# Fitting a minibinder around a loop tryptophan

A tryptophan sits on a loop of our target, a HAD family phosphatase from Deinococcaceae, right beside two aspartates. Against this oily and acidic surface we have a 63-residue, three-helix minibinder. Every structure and binding effect here is computed, and none is measured.

Target: MLLAFDLDGTIVTRDHRLPEEIREAIFAARDRGHAVTVITGRNYASARQYLEALEVDCHYGTCQGARVHAYGEDHHLELSLTPEELTGLLEHFERHPELDFFLSTRNGLFVREPGDTRWDWARKEGQQVHALVEYGGEIAHKIVCSTPRVSYLHSELSERFPHLAYYPWDDRYLEVVAAGGFKGSALERIAAIHGVAQGETVAFGDGENDVSMLRWAGRAVGVGYMAPGVAALVREHAAAPEELGVARWLEENLLS

Starting binder: GDAVQAFFFSLFASDSSFPQMLERVETGMVEVAGMPDTEDSREFMHTAKQVRERLRERIAAMQ

Predicted complex (target, then binder):
């Protein structure tokens, strides 16, 4: 089985501890031949201590699954927009000249007017700022849009590209996260990389940001205080990390 | 305006944690509160209040 854990509220307590009993149960599961991964909302820097304590030895997800990392390396495989999704998004933006945006890539930003002073912050940080016409298929992590019609744009894009993550910050700014803005997409990719069928996956989570991972997994376990979306979805429940719920679930279901 | 957009684009482009983003927004709100009431200051505060609440929601959901 591939076991996928959220951190905070699942195996990490509110005071940011990974209980030794949970760590030991996860090691025991790995000794039985189960693969262990983490898919967290934390960025890599914030997650590193737990990844090291768990000795994670397969690919893992950070930033809500927007980033997938090779184990034992600081390099990560970033999930990106598909060529079809990117082409469709750019065609939509072409028809909407009032829509301001940037396309974020490893090679810097791609924008309509790279000479505009509104991009000076990026150049001061050492990023390149490119004209959109120079975009040559670089891996894009996110698009951030500015429009007076956020609700309309969000609704349109969600219908056409339902697998992307959408963050309406307010009535002006919409963030579109590249493929893997859902923990479910990260789990699917990690399972594929390691040759694990969907039905051989078990996901553990507690928050609304875990719903996509719990929905995709072959077996889903809600942990502790569950967000309403989790509670409505899962048939199995483990106690909070303070009560060692994941350790007991593993002992009863995989280690016995 | 352009200055307000530059602030929020830079905020959303960053790889900062939600708590770091929240600190940056709140710092900006304190600074702008001490400035004259202009179209830019009103635009900033309008957006910042909503972004602050959204960040608080996301931070709470991660706990």
């Amino acid at each position: 089985m591939l076991l996928a854990f959220d951190l905070d509220g699942t195996i990490v307590t509110r005071d940011h501890r990974l209980p030794e009993e949970i760590r030991e149960a996860i090691f025991a599961a790995r000794d039985r031949g189960h693969a262990v991964t983490v898919i967290t909302g934390r960025n890599y820097a914030s997650a590193r201590q737990y990844l090291e304590a768990l000795e994670v030895d397969c690919h893992y997800g950070t930033c809500q699954g927007a980033r997938v990392h090779a184990y034992g390396e600081d390099h990560h495989l970033e999930l990106s927009l598909t060529p079809e999704e990117l082409t469709g998004l750019l065609e939509h933006f072409e028809r909407h000249p009032e829509l301001d945006f940037f396309l974020s890539t490893r090679n810097g930003l791609f924008v309509r007017e790279p000479g505009d002073t509104r991009w000076d912050w990026a150049r001061k940080e050492g990023q390149q700022v490119h004209a959109l016409v120079e975009y040559g298929g670089e891996i894009a992590h996110k698009i951030v849009c500015s429009t007076p019609r956020v609700s309309y744009l969000h609704s349109e894009l969600s219908e056409r590209f339902p697998h992307l993550a959408y963050y309406p910050w307010d009535d002006r700014y919409l963030e579109v996260v590249a493929a893997g803005g859902f923990k479910g997409s990260a789990l699917e990719r990690i399972a594929a990389i390691h040759g694990v069928a969907q039905g051989e996956t078990v996901a553990f989570g507690d928050g609304e940001n875990d719903v996509s991972m719990l929905r995709w997994a072959g077996r889903a376990v809600g942990v502790g205080y569950m967000a309403p979306g989790v509670a409505a979805l899962v048939r199995e429940h483990a106690a909070a990390p303070e009560e060692l719920g994941v350790a007991r679930w593993l002992e009863e279901n995989l280690l016995s | 305006g352009d200055a307000v957009q530059a602030f929020f684009f830079s905020l959303f482009a960053s790889d900062s944690s939600f708590p770091q983003m929240l600190e940056r927004v709140e710092t900006g709100m304190v600074e702008v509160a001490g400035m004259p009431d202009t179209e830019d200051s009103r635009e900033f505060m309008h957006t910042a209040k909503q972004v602050r609440e959204r960040l608080r929601e996301r931070i709470a959901a991660m706990q």

That tryptophan is the target's W169. Swaps are always in the binder, and each mutant is compared with the reference, the best design so far.

## F12->E, D15->N, S17->I, M21->I

This variant, modelled with the target, is seemingly a far weaker binder. It has no reliable pose. In the reference, F12 on helix 1 nestles against the target's V144, W169 and Y173, probably a poor home for a charge. Loop residue D15 also gives up the charge that pairs with the target's R67.

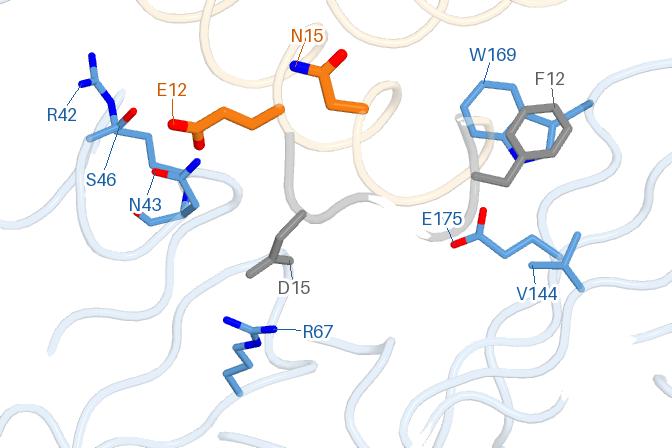
F12->E and D15->N overlaid on the reference pose near target V144, W169 and R67, with old side chains gray, new ones orange and target residues blue. In every panel, a dashed line is a polar contact in that particular model; only those that persist from model to model count as bonds in the text.

## A6->T, R54->G

Predicted binding after these swaps is weaker. R54, on helix 3, lies along the target's W169 and hydrogen-bonds to the P168 backbone, while glycine loses the bond and only grazes the ring. The pose shifts, and position 6 trades target R118 for W121.

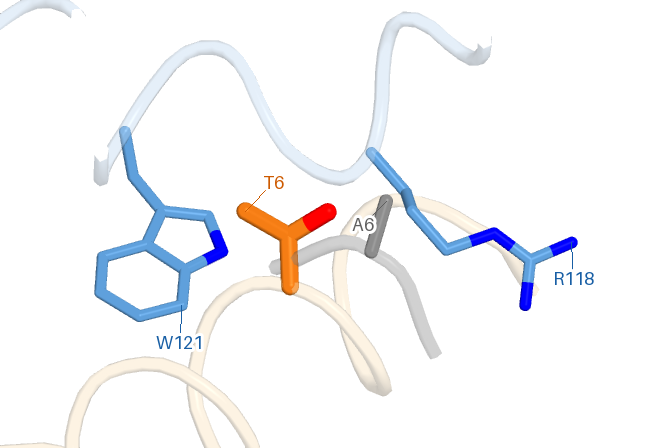
A6->T with target R118 and W121.

## A6->F, A13->W

This pair is worth a look, because it badly impairs predicted binding. Both helix 1 alanines face the target, A6 at R118 and A13 at F102 and W121. Large rings may simply not fit, and the model finds no convincing pose.

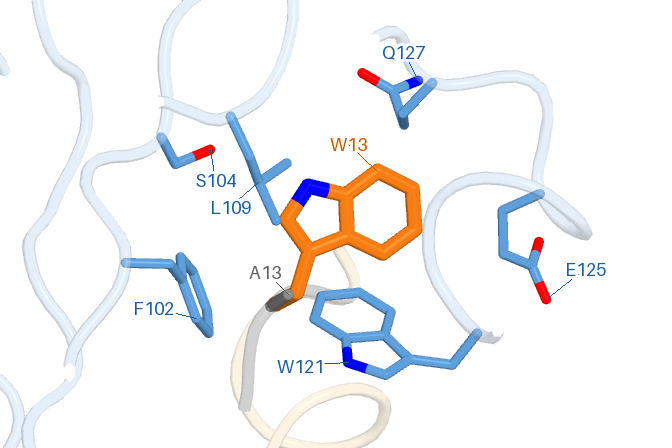
A13->W near target F102, W121 and E125.

## Q5->I, R54->H, R58->L, M62->I

What these swaps do, basically, is reduce predicted binding. H54 and L58 keep the old contacts, and position 62 has no steady partner. The likeliest cost is on helix 1, where isoleucine cannot replace Q5's hydrogen bonds to target D100, R118 and S146.

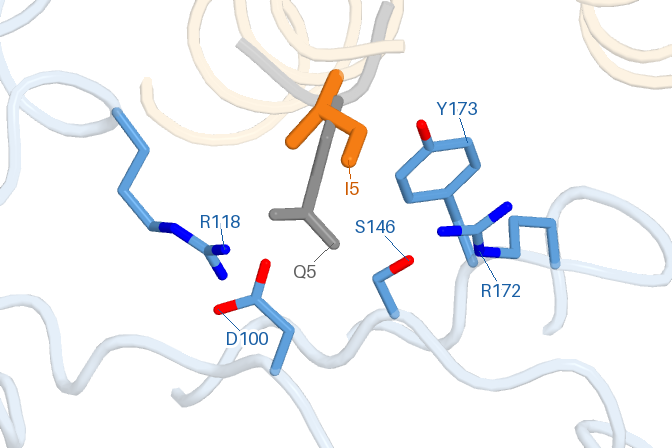
Q5->I with target D100, R118 and S146.

## F12->L, T47->H

Modelled in complex, this mutant appears to be a stronger binder. L12 keeps phenylalanine's hydrophobic partners and its backbone hydrogen bond to target K142. On helix 3, T47 hydrogen-bonds to the target's D170, whereas H47 reaches D171 as well, and binder S10 gains a bond to target E125. Either swap could be responsible, and both enter the reference.

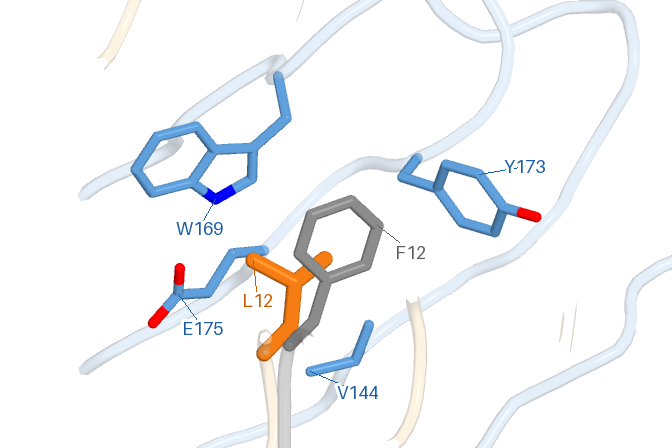
F12->L among target V144, W169 and Y173.

## S10->M, H47->Q, V51->W, R58->W

Binding after these swaps is predicted to be much weaker. M10 loses the hydrogen bond to target E125, and Q47 loses those to D170 and D171. W51 adds contacts, including its own bond to D170, but its bulk may disturb the fit, since binder L12 parts from target Y173.

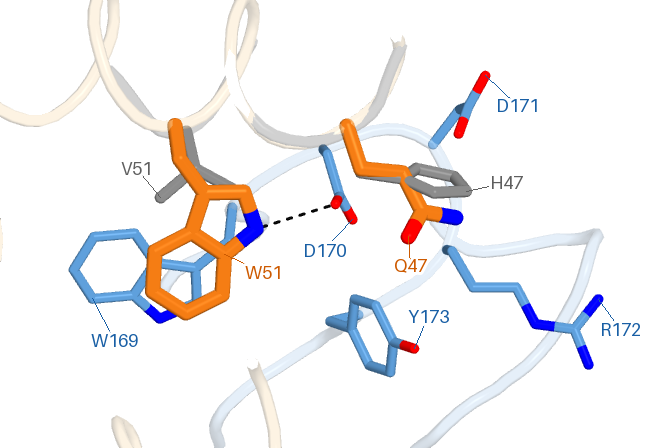
H47->Q and V51->W near target D170, D171 and Y173, with the old binder overlaid on the new pose.

## S10->K, L12->Q, M21->F, Q50->L

This set deserves a look, because it sharply impairs modelled binding. No dependable pose emerges. Plausibly, Q12 is too polar for the patch by target V144, and L50 cannot make Q50's hydrogen bond to the D171 backbone.

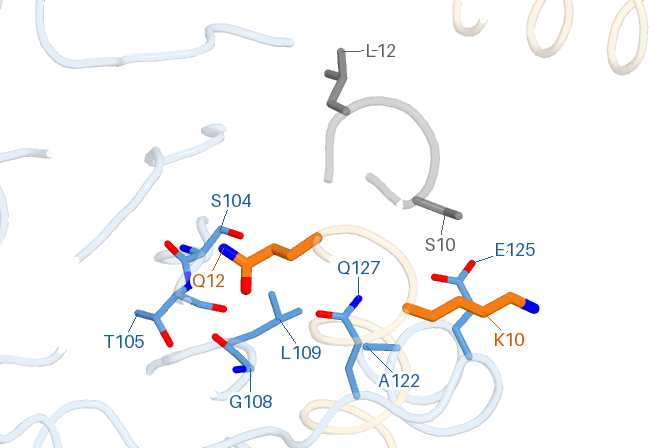
L12->Q and S10->K overlaid on the reference pose, with target residues including L109, E125 and Q127.

## F9->A, S10->A

Basically, these swaps slash predicted binding. F9 fills a pocket lined by the target's F102, W119, W121, V144, S146 and Y173, and alanine reaches only W119. The emptied pocket is probably the main cost, though A10 also drops the E125 hydrogen bond and binder Q5 loses those to D100 and S146.

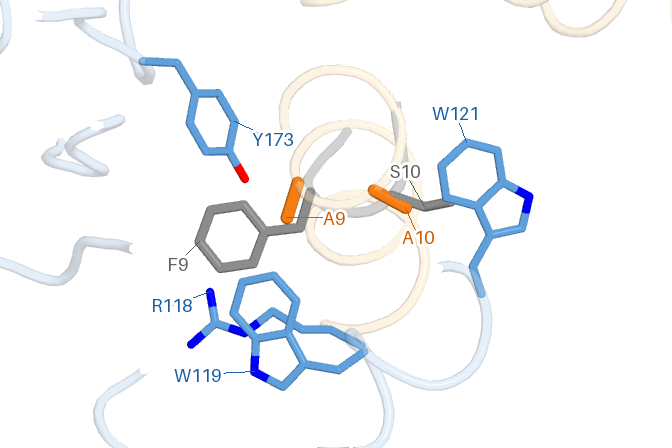
F9->A and S10->A near target W119, W121 and Y173, with the old binder overlaid on the new pose.

## F9->R, L12->N, S14->E, L55->I

In the model, this variant looks like a far weaker binder. Its placement is uncertain, but putting a charge at 9 and an amide at 12 likely spoils the hydrophobic face of helix 1.

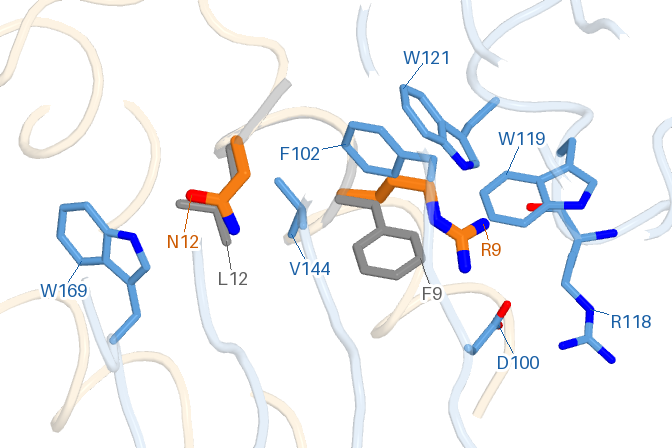
F9->R and L12->N overlaid on the reference pose near target F102, W121 and V144.

## L12->F, Q50->H, V51->R, R58->M

Expected binding after these swaps is far weaker. There is no trustworthy pose. F12 is already accommodated in the starting design, so suspicion falls on helix 3, where R51 puts a long, charged chain in valine's spot against target W169.

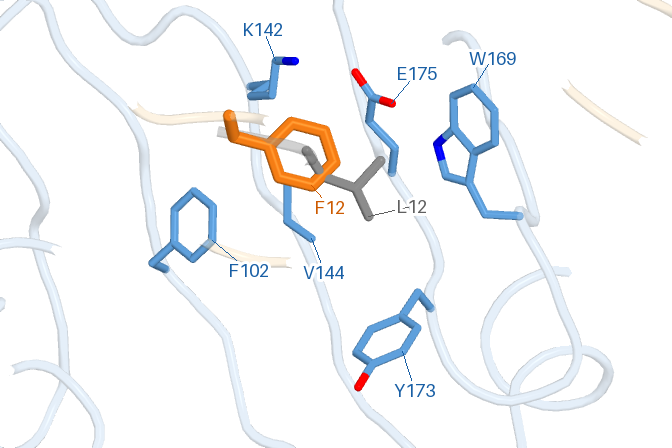
L12->F overlaid on the reference pose near target V144, W169 and Y173.

## V4->W, S14->M, Q50->L, R58->K

This mutant is worth examining, because it greatly impairs predicted binding. V4 and S14 hardly engage the target, while Q50 and R58 flank its W169 loop. Losing Q50's hydrogen bond could matter again, but without a settled pose the cause stays open.

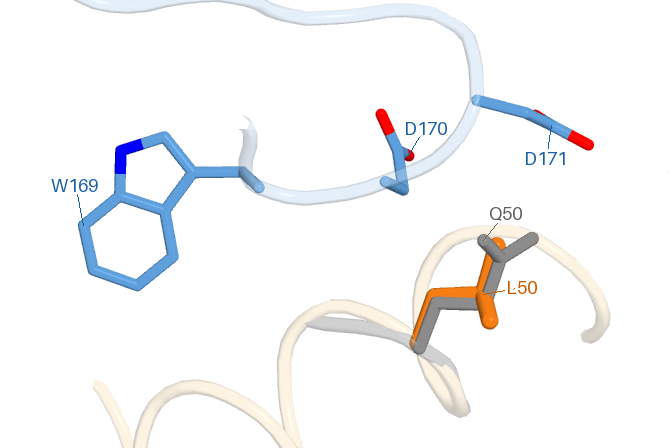
Q50->L overlaid on the reference pose near target W169, D170 and D171.

## F8->I, H46->R, R54->M, R58->Y

What this set does is cut computed binding sharply. I8 still meets target Y173, and Y58 takes up the P168 backbone bond that M54 cannot make. However, R46 only brushes the target's D171, and neither it nor H47 now hydrogen-bonds there, which may explain the drop.

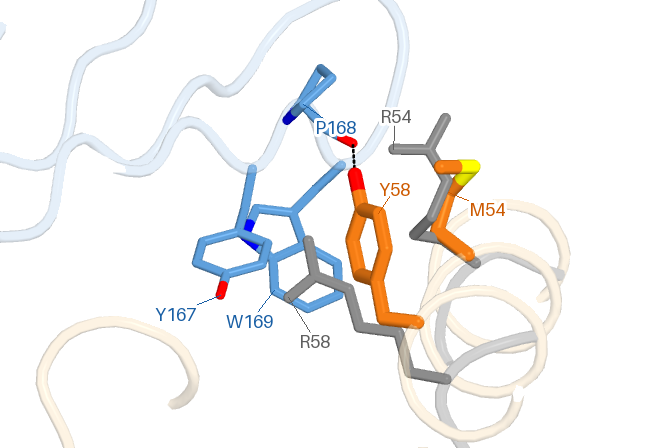
R58->Y and R54->M with target Y167, P168 and W169.

## F18->Y, G28->R, V51->I, M62->E

Modelled with the target, this variant is seemingly a stronger binder. Y18 on helix 2 still rests on target W169, I51 still meets W169 and D170, and R28 and E62 have no steady partners. Binder F9 regains a contact with target D100, but that hardly explains the result. Isoleucine may fit more snugly, or replacing glycine may steady helix 2. All four swaps join the reference.

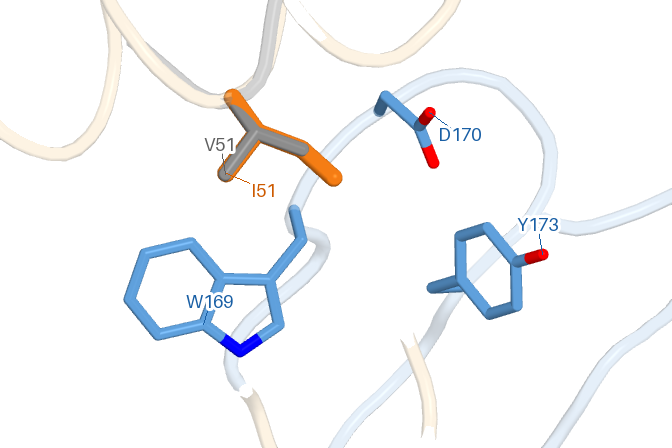
V51->I near target W169, D170 and Y173, with the old binder overlaid on the new pose.

## Q5->H, F9->I, S10->M, R54->W

Predicted binding after these swaps is much weaker. The model cannot place the binder with confidence. I9 is hydrophobic but probably underfills the pocket, and the other swaps all replace hydrogen-bonding residues.

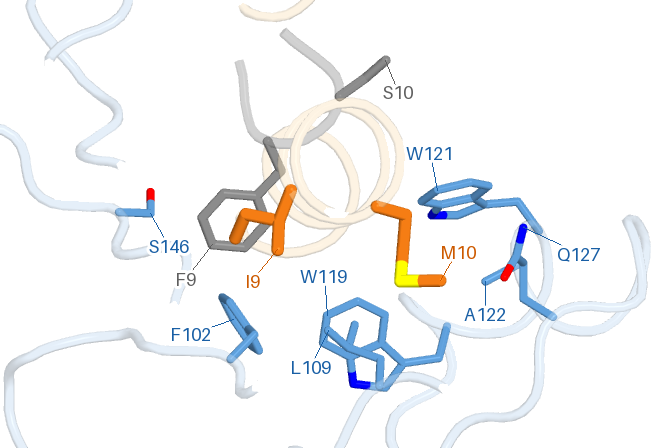
F9->I and S10->M near target F102, W119 and W121.

## Y18->V, E62->H

This pair merits a look, because it impairs predicted binding. Valine loses tyrosine's contact with target W169, presumably for lack of reach. Position 62 stays clear of steady contact, making 18 the likelier cause.

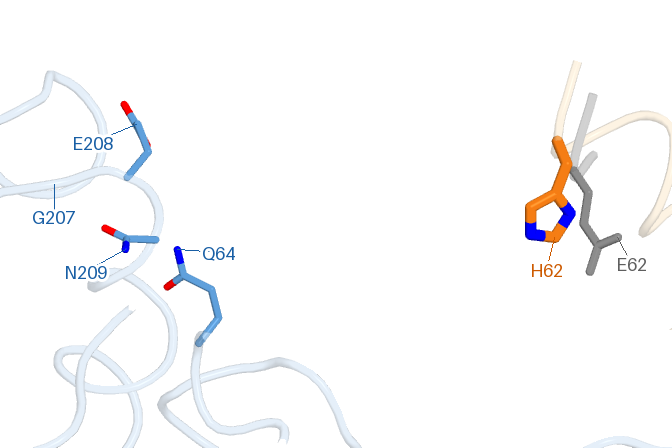
E62->H, shown with target Q64, E208 and N209.

## Q20->E, H46->K, E53->K, E62->M

What these swaps do, in short, is lower modelled binding. Only position 46 holds a steady target contact. K46 turns histidine's hydrogen bond with target D171 into a salt bridge, but neighboring H47 loses its own bond to D171, apparently a poor trade.

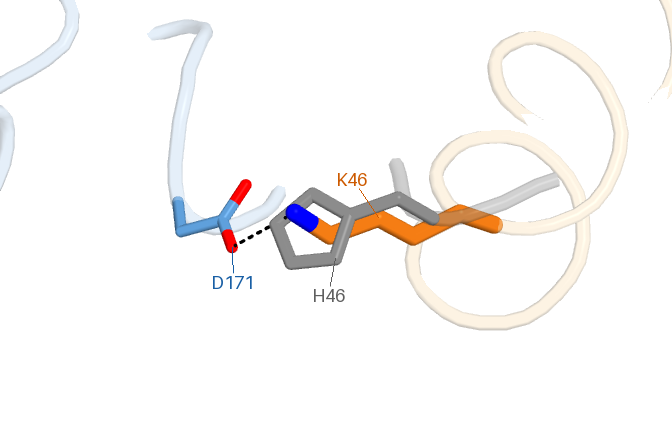
H46->K with target D171.

## V4->E, H46->K, I51->V, E62->A

This variant, as modelled, seems a far weaker binder. E4 gains a hydrogen bond to target Y173, K46 again pairs with D171, and V51 keeps isoleucine's partners. Binder S10 loses its bond to target E125, but the contacts don't account for so large a drop.

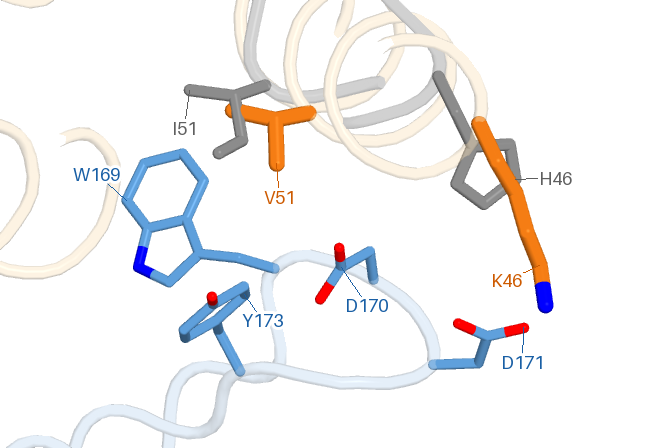
I51->V and H46->K with target W169, D170 and D171.

## D15->E, E62->G

Predicted binding after these swaps is about the same. D15 has no steady partner in the current reference, and the longer E15 forms a salt bridge with target R67. Such a loop contact may be too exposed to add much. G62 stays out of the interface, and the reference stands.

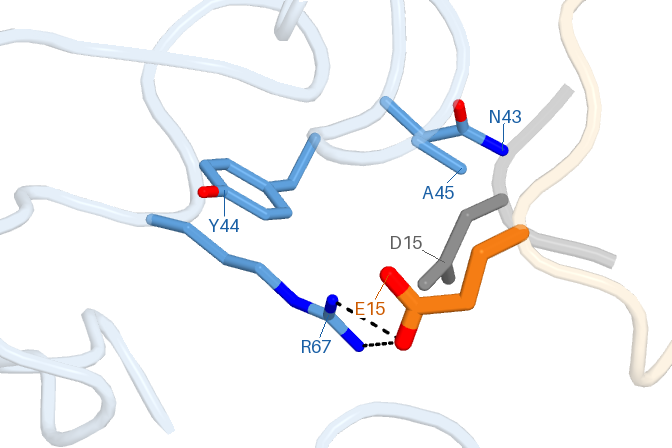
D15->E near target N43, Y44 and R67.

## What this target wants

The best design carries F12->L, T47->H, F18->Y, G28->R, V51->I and M62->E. It has a confidently modelled interface and is predicted to bind far better than the start.

Final binder: GDAVQAFFFSLLASDSSYPQMLERVETRMVEVAGMPDTEDSREFMHHAKQIRERLRERIAAEQ

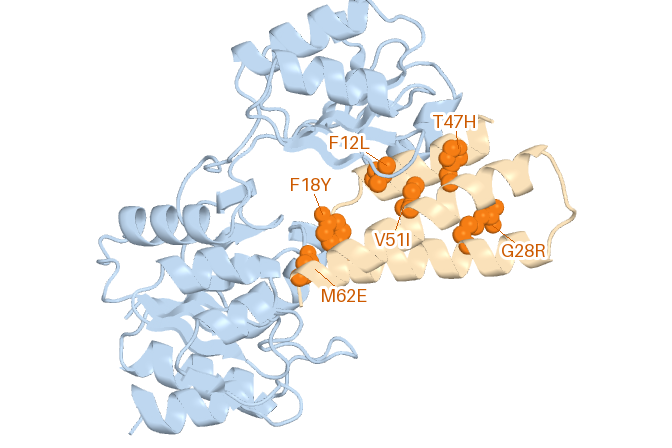
The final complex, with the target pale blue, the binder pale orange and the changed side chains as orange spheres.

Since swaps come in groups, lessons about single positions are inferences. On helix 1, the predictions favor phenylalanine at 9 for the target's aromatic pocket, a hydrophobic residue such as leucine at 12, and small residues at 6 and 13. Beside them, Q5 hydrogen-bonds to target D100 and S146, and S10 to E125.

Around the target's W169, they favor an aromatic at binder position 18 and a modest branched side chain at 51, supported by M21, L55, R54 and R58. For target D170 and D171, they favor the hydrogen bonds of H46, H47 and Q50.

The predictions argue against polar residues at 9 or 12, shrinking 9 or 18, bulk at 6, 13 or 51, and lysine or arginine at 46. An extra salt bridge alone is no reason to expect tighter binding.